Designing an antibody against a TusA family sulfurtransferase

The target is a sulfurtransferase TusA family protein from Thiohalophilus sp.: MSDTNKVIDARDTFCPGPLMELITHMKQAEVGETLELLSTDEGSGNDVPEWVNKVGHELVSSEKIDGVWHIFIRKMK

The starting antibody Fv, numbered sequentially along each chain: VH: EVQLVESGGGLVQPGGSLRLSCAASGFTLSKYAFSWVRQAPGKGLEWVSVITPDGRTTYADSVKGRFTISRHNSKNTLYLQMNSLRAEDTAVYYCARDPPFDPVWGQGTTVTVSS VL: DIVMTQSPSFLSASVGDRVTITCRASQGIDLFLAWYQQKPGKAPKLLIYAADFLQSGVPSRFSGSGSGTEFTLTISSLQPEDFATYYCQQFNKWLRYTFGQGTKLEIK

In silico complex, binder last:
């Protein structure tokens, strides 16, 4: 059982860096695993949800807190 | 339906200037990164410039200092200002939304630089 | 700039053949590579992004692999409509997105 959230710290990187870090980690993750992406790039609020929906993973939540995007994604396949 | 439509190409003398436009419809242009890509007759694709959602820009060495990428958010339009044009700038110019998102490419606009 | 070198530059093959095109980067680019197909008079069409993700609507006979500096595009069973020129493009963190020189594929 793998329910531990892994954190991908992509702060201080810029488009397309945060999404590419997510893609890389998603390839290594197990189905059912939840990943948290941290990004200071404004574009991540659009880019990450759009990609997650395109490929069929679950967007658990997406919030911007004090200039940092906190995006939780669950691998579905 | 999402689209990109380029315009502003034409025939120009060496040393001249042109401004290319790329009008976006069906999506908000300022939320994505966009590239200008060119293709000289019979040649391969050459990346020219990119602009990011936060306004960062970079240029291929072959055009740096001569070309300027920009956008006008309220017009939902991307531009490429081309100055000091040379014969080797002759190409079809495409604007493109960069991956990993669903691709959107224009049909291209032709620039011919000739005496 | 990161130089992308494609191999071969020209390829002639028969319908049904397995075709492999290679793209080599002069520096490591992790997984940040896309493959495009371009037919005469048309804008390029994205086939593969992030090295091995098949773009929506692209036939499953296309696949990508590789990481770091060496990448391949494979067509498992060549079809007549696959006549085209193929390009790789890298997307490095310095926002300079260079292309390979292209591979022209001719169908016998």
């Amino acid at each position: 059982m793998s329910d531990t959230n892994k954190v991908i710290d992509a702060r201080d990187t810029f488009c397309p860096g945060p999404l590419m870090e997510l893609i890389t980690h998603m390839k290594q993750a197990e189905v059912g695993e939840t990943l948290e992406l941290l990004s200071t790039d404004e574009g991540s609020g659009n880019d990450v949800p759009e990609w997650v929906n395109k490929v069929g993973h679950e967007l658990v939540s997406s919030e911007k807190i004090d200039g940092v995007w906190h995006i939780f994604i669950r691998k579905m396949k | 339906e999402v689209q990109l439509v380029e315009s502003g190409g034409g025939l120009v003398q060496p040393g001249g200037s042109l401004r290319l436009s790329c009008a976006a419809s069906g999506f908000t242009l300022s939320k994505y990164a966009f590239s200008w890509v060119r293709q000289a007759p019979g040649k391969g694709l050459e990346w020219v410039s990119v602009i990011t959602p936060d306004g960062r820009t970079t240029y291929a060495d072959s055009v740096k200092g001569r070309f300027t990428i920009s956008r006008h958010n309220s017009k939902n339009t991307l531009y490429l200002q081309m100055n000091s044009l040379r014969a080797e700038d002759t190409a079809v110019y495409y604007c493109a939304r960069d991956p990993p998102f669903d691709p959107v490419w224009g049909q291209g606009t032709t620039v011919t630089v000739s005496s | 700039d990161i130089v992308m070198t494609q191999s071969p530059s020209f390829l002639s093959a028969s319908v049904g053949d397995r075709v492999t095109i290679t793209c080599r980067a002069s520096q490591g680019i992790d997984l940040f590579l896309a493959w495009y197909q371009q037919k005469p008079g048309k804008a390029p069409k994205l086939l593969i992004y992030a090295a091995d993700f098949l773009q929506s609507g692209v036939p499953s006979r296309f696949s990508g692999s590789g990481s770091g500096t060496e990448f391949t595009l494979t067509i498992s069973s060549l079809q007549p409509e696959d006549f085209a020129t193929y390009y790789c493009q890298q997307f490095n963190k310095w926002l300079r997105y260079t292309f390979g020189q292209g591979t022209k594929l001719e169908i016998k």

All structures and binding effects described here are computed predictions, not measurements.

Trial 1. Q: What does asparagine in place of heavy Lys31 do? A: The predicted effect is about neutral, so the starting antibody remains the working design. Both side chains rest against target Asn46, which suggests that this CDR-H1 contact needs neither lysine's length nor its charge.

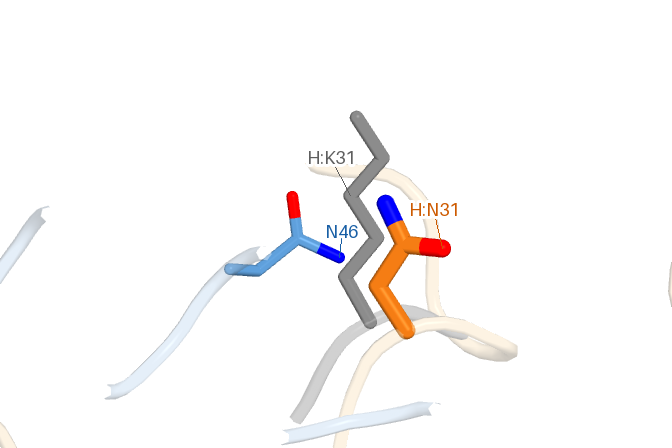
Asparagine in place of heavy Lys31 beside target Asn46, with the old side chain gray, the new one orange and the target blue. Throughout, dashed lines are the polar contacts of just the one model drawn; the description keeps to bonds found in a majority of the models.

Trial 2. Q: What about tyrosine in place of heavy Arg56, glutamine for heavy Asp102, asparagine for light Phe32 and aspartate for light Tyr49? A: A large predicted loss follows, and the set is dropped. The original residues respectively touched target Phe14, formed a salt bridge with Lys54, covered Met20, and hydrogen-bonded to Trp51. The variant cannot be placed reliably, so its contacts are unknown, though trading aromatic rings for small polar groups plausibly costs nonpolar packing.

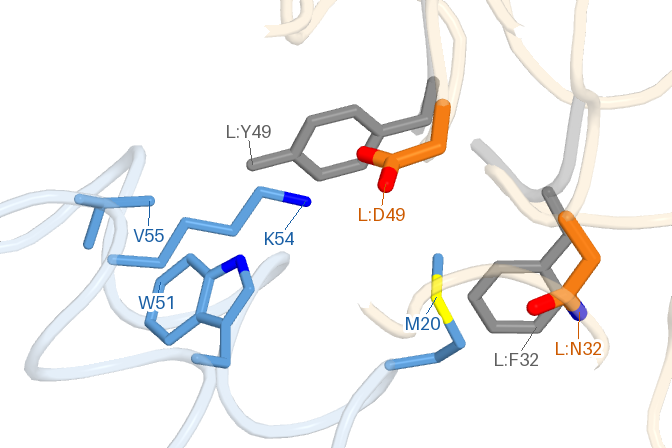
Aspartate for light Tyr49 and asparagine for light Phe32, with target Met20, Trp51, Lys54 and Val55.

Trial 3. Q: Suppose threonine goes in place of heavy Pro53, with glutamate for light Leu31, histidine for light Phe32 and leucine for light Phe91? A: The result is superior by the score and becomes the working design. Light His32 keeps the ring contact with target Met20 and adds a hydrogen bond to Glu21. Light Glu31 hydrogen-bonds to target Thr24, where leucine only packed. Light Leu91 settles against target Pro16 and Met20, whereas phenylalanine had no steady partner, and heavy residue 53 moves from target Cys15 to Gly43. Better matching of polar and nonpolar groups may explain the gain, but no mutation can be credited alone.

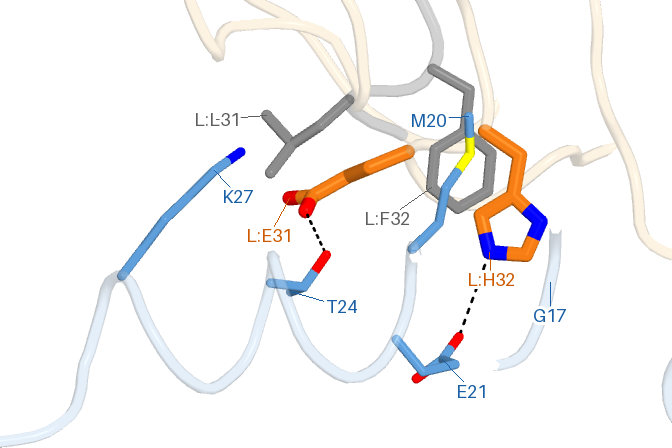
Histidine for light Phe32 and glutamate for light Leu31, with target Gly17, Met20, Glu21, Thr24 and Lys27.

Trial 4. Q: How does tyrosine in place of heavy Pro100, in CDR-H3, fare? A: The predicted effect is negative, and proline stays. Either residue lies against target Pro16, but the surroundings change. Contacts appear with target Cys15, Asp41 and Asp47, while heavy Tyr32 loses its hydrogen bond to target Glu50 and heavy Lys31 its packing with target Asn46. The bulky ring probably shifts how the heavy chain sits.

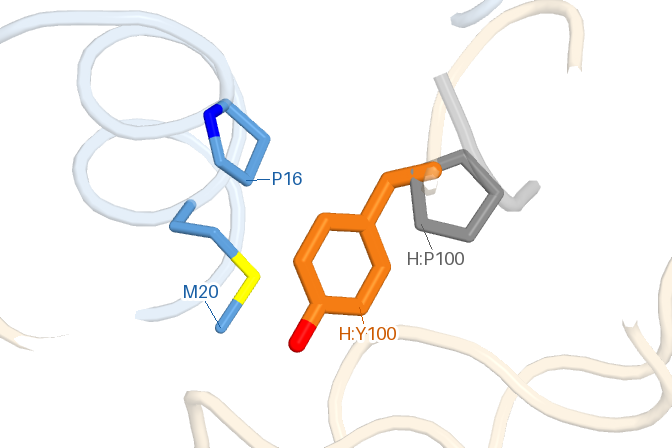
Tyrosine for heavy Pro100, with target Pro16 and Met20.

Trial 5. Q: What comes of methionine in place of heavy Phe101, glutamine for light Glu31, histidine for light Asp52 and proline for light Lys93? A: This combination is far inferior by the score and is discarded. Previously, heavy Phe101 lay among target Leu19, Glu50, Trp51 and Lys54, while the light residues respectively engaged target Thr24, Lys27 and Thr13. No dependable binding geometry emerges. Removing the charge that paired with target Lys27 is one possible cause among several.

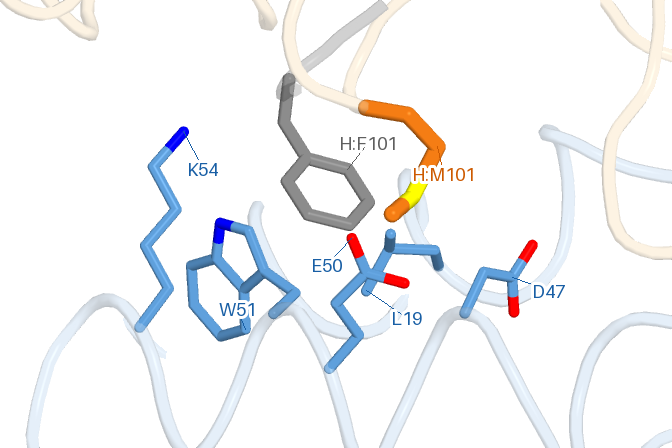
Methionine for heavy Phe101, with target Leu19, Asp47, Glu50, Trp51 and Lys54.

Trial 6. Q: And tyrosine in place of heavy Lys31, isoleucine for heavy Phe101, tryptophan for light Ala50 and valine for light Phe53? A: The predicted effect is strongly negative, and the working design stands. The variant's position is too uncertain to read contacts from. Light Ala50 sat against target Ile23, with its backbone bonded to Lys27, so tryptophan may not fit there. Valine may also fall short of target Ile23 and Trp51, which light Phe53 covered.

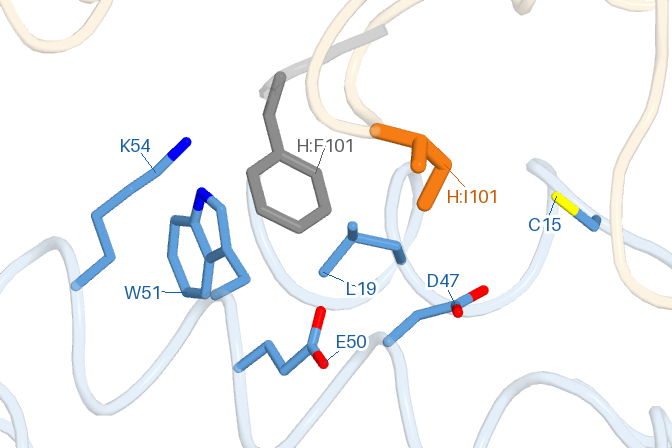
Isoleucine for heavy Phe101, with target Cys15, Leu19, Asp47, Glu50, Trp51 and Lys54.

Trial 7. Q: What happens with tyrosine in place of heavy Phe101, glutamate for heavy Asp102, isoleucine for light Ala50 and aspartate for light Tyr97? A: They bring a large predicted loss and are not kept. Heavy Tyr101 still meets target Leu19 and Trp51, heavy Glu102 retains the salt bridge to target Lys54, and light Ile50 adds contact with target Met20. Light Asp97, however, gives up tyrosine's hydrogen bond to the target Cys15 backbone and its packing on Pro16. Losing that hold on the target loop, or crowding at light position 50, could be responsible.

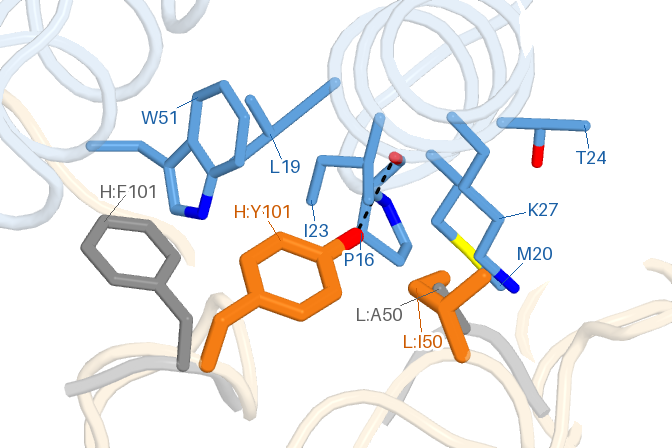
Tyrosine for heavy Phe101 and isoleucine for light Ala50, with target Pro16, Leu19, Met20, Ile23, Thr24, Lys27 and Trp51.

Trial 8. Q: Within the light chain, what about serine in place of Glu31, phenylalanine for Tyr49, tyrosine for Leu95 and asparagine for Tyr97? A: The design is inferior by the score and is set aside. Light Tyr95 preserves leucine's contact with target Phe14. But light Ser31 no longer bonds to target Thr24, light Phe49 lacks the hydroxyl that bonded to target Trp51, and light Asn97 loses target Cys15 and Pro16. The missing hydrogen bonds are a reasonable explanation, though their shares cannot be separated.

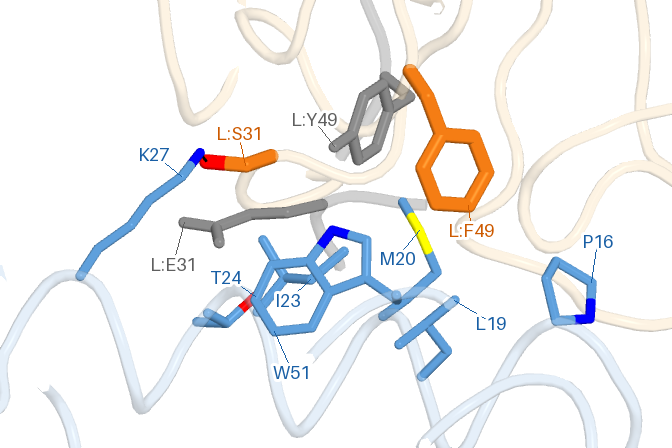
Phenylalanine for light Tyr49 and serine for light Glu31, with target Pro16, Leu19, Met20, Ile23, Thr24, Lys27 and Trp51.

Trial 9. Q: What does valine in place of heavy Phe101 do alone? A: The score hardly moves, and phenylalanine is retained. Valine touches target Asp47 and Glu50, giving up Leu19, Trp51 and Lys54. Meanwhile heavy Pro100 picks up target Ile23 and a backbone hydrogen bond to Lys54, and heavy Arg56 forms a salt bridge with target Asp41. These adjustments may compensate for the missing ring.

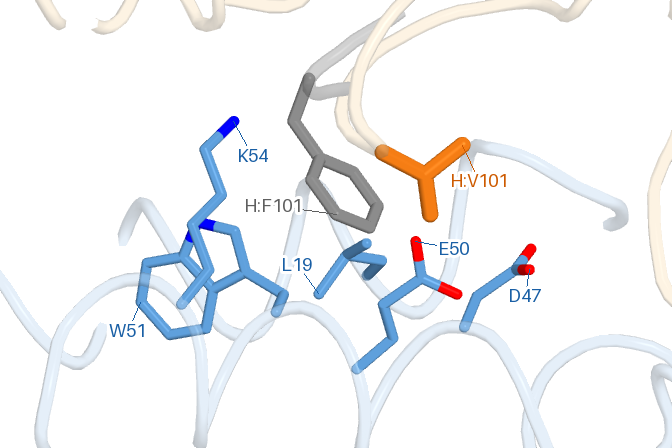
Valine for heavy Phe101, with target Leu19, Asp47, Glu50, Trp51 and Lys54.

Trial 10. Q: Suppose serine goes in place of both heavy Lys31 and heavy Asp54, with leucine for light Glu31 and phenylalanine for light Leu91? A: The predicted loss is large, so none carries forward. Heavy Ser31 lets go of target Asn46, while heavy position 54 remains marginal. The light mutations restore starting residues: Leu31 packs against target Thr24 and Lys27 without a hydrogen bond, and Phe91 keeps target Pro16 but misses Met20. Heavy Tyr32 also loses its bond to target Glu50, so the damage seems spread across both chains.

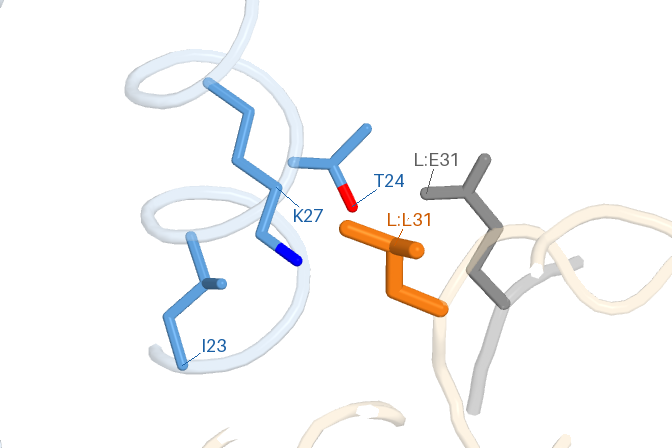
Leucine for light Glu31, with target Ile23, Thr24 and Lys27.

Trial 11. Q: How does tryptophan in place of heavy Phe101 compare? A: It is about level by the score, leaving the working design unchanged. The larger ring keeps target Leu19, Trp51 and Lys54, along with the backbone hydrogen bond, but drops Glu50. Light Leu91 also slips off target Met20. Together with valine, this suggests a site that tolerates hydrophobic side chains of quite different sizes.

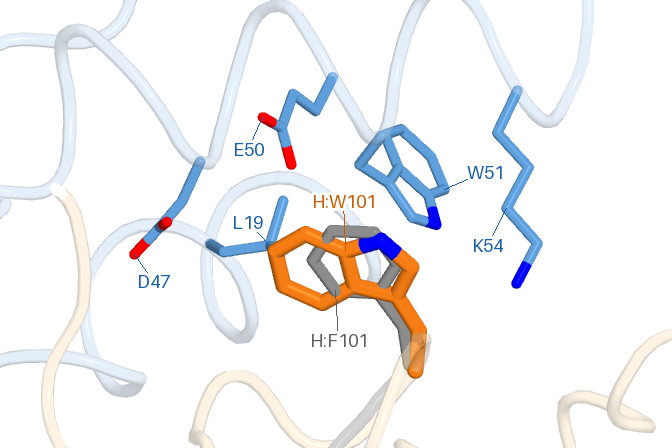
Tryptophan for heavy Phe101, with target Leu19, Asp47, Glu50, Trp51 and Lys54.

Trial 12. Q: What about glycine in place of light Asn92, in CDR-L3? A: A large predicted gain makes this the working design. Neither residue steadily touches the target. Light His32 gains contact with target Gly17, while light Glu31 and Ala50 lose their hydrogen bonds to target Thr24 and Lys27. These contacts do not explain so large a gain. Glycine allows backbone angles that other residues resist, and may let the loop settle more comfortably.

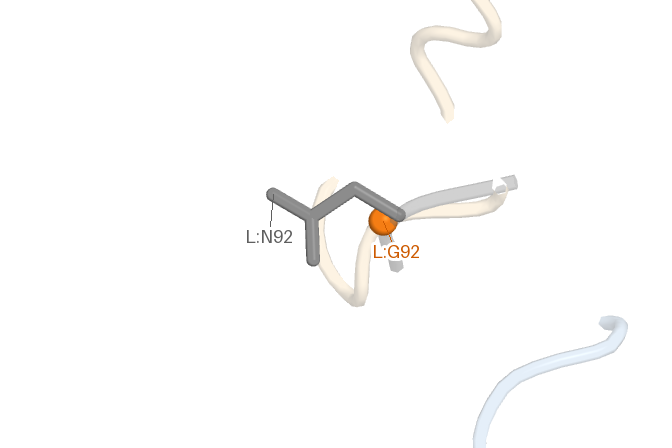
Glycine for light Asn92, with no target residue close enough to draw.

Trial 13. Q: What follows from valine in place of heavy Pro100? A: No appreciable change is predicted, and the mutation is not adopted. Valine meets target Pro16 just as proline did. A compact nonpolar side chain apparently serves without proline's constraint on the backbone.

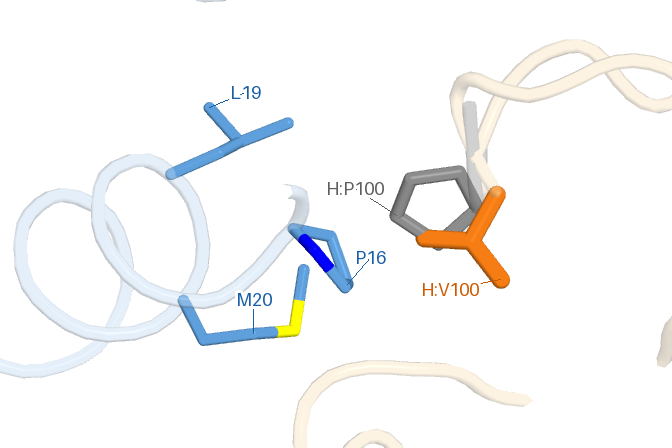
Valine for heavy Pro100, with target Pro16, Leu19 and Met20.

Trial 14. Q: And glycine in place of heavy Pro100? A: The predicted effect is roughly neutral, so proline remains. Glycine only brushes target Pro16 and Met20. At target Lys54, a salt bridge from heavy Asp102 replaces the backbone hydrogen bond from heavy Phe101. Heavy position 100 seems to accept a smaller residue more readily than the bulk of tyrosine.

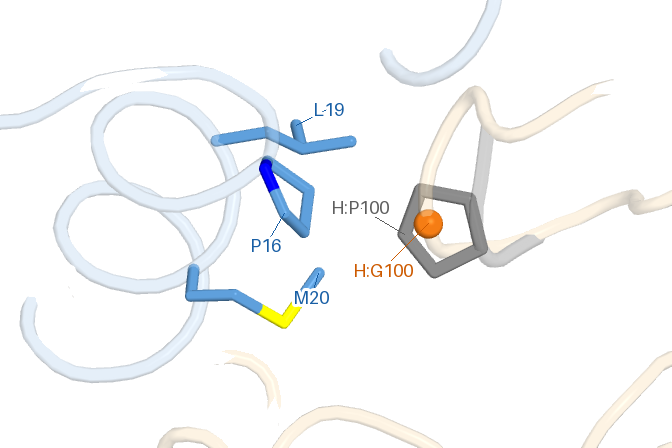
Glycine for heavy Pro100, with target Pro16, Leu19 and Met20.

Trial 15. Q: What does aspartate in place of light Lys93 do? A: Its predicted effect is strongly negative, and lysine stays. Lysine lay against target Thr13, whereas aspartate finds no steady partner. Light Trp94 takes over that contact and light Glu31 gains a salt bridge to target Lys27, but light His32 loses target Gly17. An added negative charge may suit this acidic target poorly, or disturb CDR-L3; the contacts do not settle which.

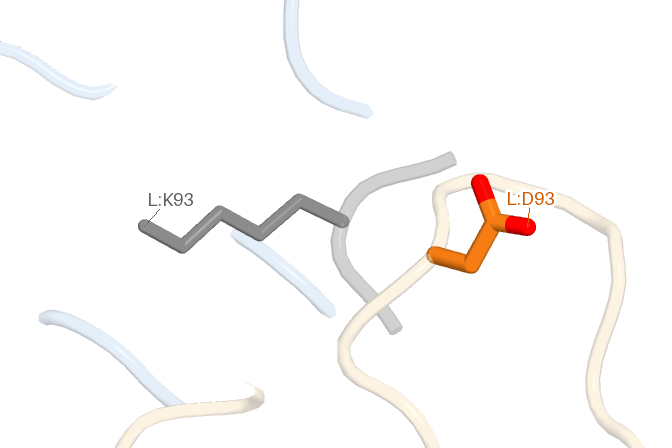
Aspartate for light Lys93, with the old binder laid onto the new pose and no target residue close enough to draw.

Trial 16. Q: What comes of valine in place of light Ala50, in CDR-L2? A: The variant is far inferior by the score, so alanine is kept. Valine adds target Met20 to the existing Ile23 contact, and its backbone bonds to Lys27. Across the interface, though, heavy Thr53, Asp54 and Phe101 lose interactions with target Gly43, Glu42 and Lys54 respectively. Extra bulk against this helix may tilt the antibody, which would also fit the losses in trials containing tryptophan and isoleucine here.

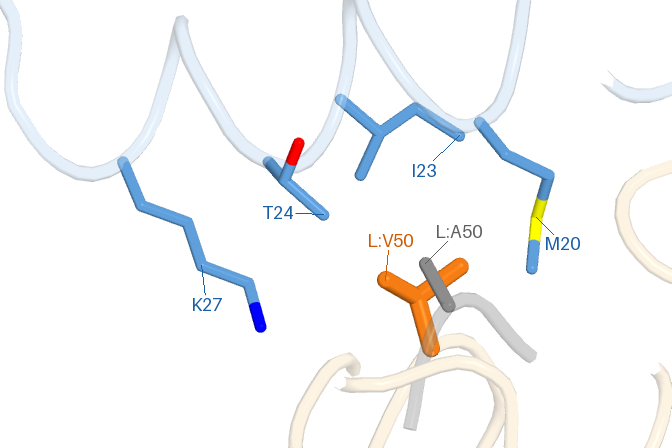
Valine for light Ala50, with target Met20, Ile23, Thr24 and Lys27.

Trial 17. Q: What about valine in place of heavy Pro100, with methionine for light Ser56, isoleucine for light Lys93 and asparagine for light Trp94? A: The predicted effect is positive, and all four enter the working design. Light Met56 packs against target Lys54, which serine only grazed, plausibly using lysine's hydrocarbon stem. Light Ile93 leaves target Thr13 and, like light Asn94, just skims target Phe14, so a positive charge at 93 is evidently dispensable. Heavy Val100 makes only faint contact and was neutral alone. That points toward the light mutations without singling one out.

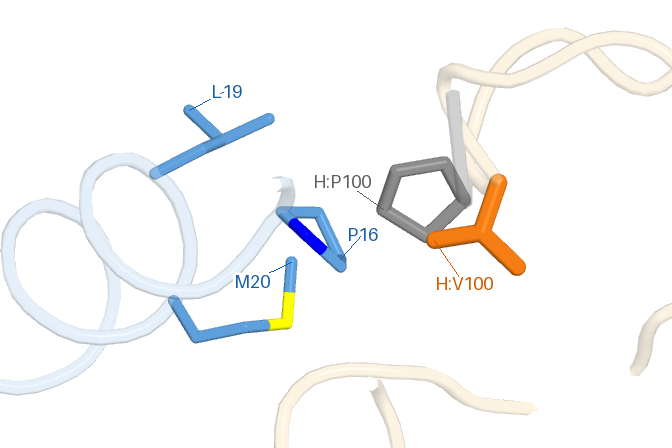
Valine for heavy Pro100, with target Pro16, Leu19 and Met20.

Trial 18. Q: Suppose asparagine goes in place of heavy Lys31, with glutamine for heavy Asp54, serine for light Tyr49 and histidine for light Phe53? A: The outcome is a large predicted loss, and the working design holds. Heavy Asn31 engages target Asn46 more closely, and heavy Gln54 keeps target Glu42. Light Ser49, however, abandons target Met20, Ile23 and Trp51, while light His53 keeps target Ile23 but exchanges Trp51 and Val55 for Lys27. Uncovering this hydrophobic patch is the likeliest cause.

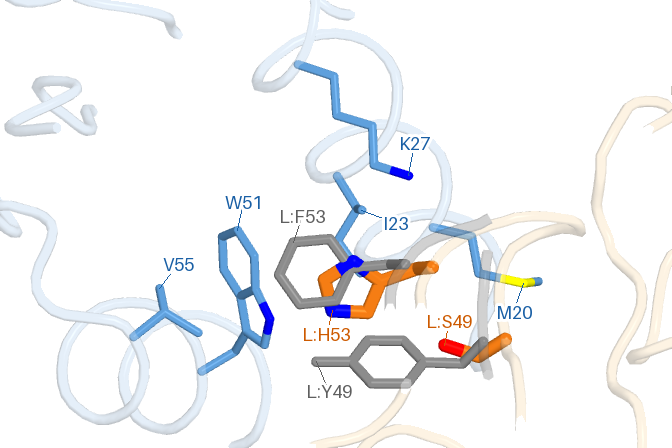
Histidine for light Phe53 and serine for light Tyr49, with target Met20, Ile23, Lys27, Trp51 and Val55.

The best design overall comes from trial 17 and is far superior to the start by the score, with a confidently predicted interface. It carries heavy Thr53 and Val100, and light Glu31, His32, Met56, Leu91, Gly92, Ile93 and Asn94.

Its sequence is: VH: EVQLVESGGGLVQPGGSLRLSCAASGFTLSKYAFSWVRQAPGKGLEWVSVITTDGRTTYADSVKGRFTISRHNSKNTLYLQMNSLRAEDTAVYYCARDPVFDPVWGQGTTVTVSS VL: DIVMTQSPSFLSASVGDRVTITCRASQGIDEHLAWYQQKPGKAPKLLIYAADFLQMGVPSRFSGSGSGTEFTLTISSLQPEDFATYYCQQLGINLRYTFGQGTKLEIK

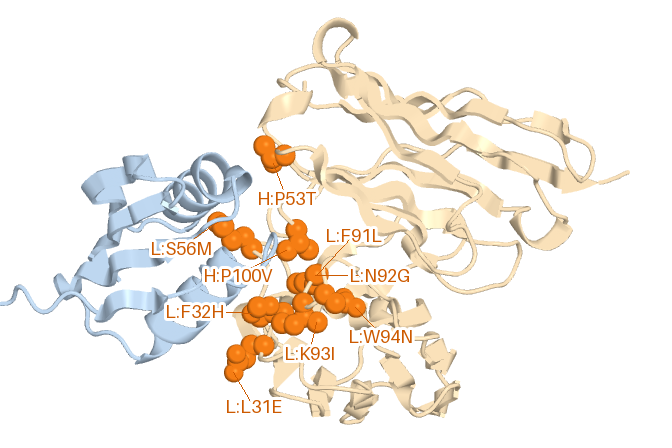
The whole final complex, with the target pale blue, the binder pale orange and side chains that differ from the start as orange spheres.

The predictions favor a binder that covers the target's helical patch of Leu19, Met20, Ile23, Trp51 and Val55 with hydrophobic side chains. Light Tyr49 and Phe53 supply aromatic rings, with the tyrosine also hydrogen-bonding to target Trp51, and light position 50 does best as a small alanine. Heavy position 101 contributes too, accepting phenylalanine, tryptophan or valine. At the target loop from Phe14 to Pro16, the favored design uses light Tyr97 to bond to the backbone, flanked by leucines at light 91 and 95, with glycine at light 92.

Around this core, the modelled partners are polar: light His32 for target Glu21, light Asp52 for target Lys27 and heavy Tyr32 for target Glu50. Light Met56 adds packing against target Lys54.

The predictions argue against enlarging light Ala50, putting tyrosine at heavy 100 or placing aspartate at light 93. Replacing light Tyr49, Phe53 or Tyr97 also looks risky, although that evidence comes only from combined mutations.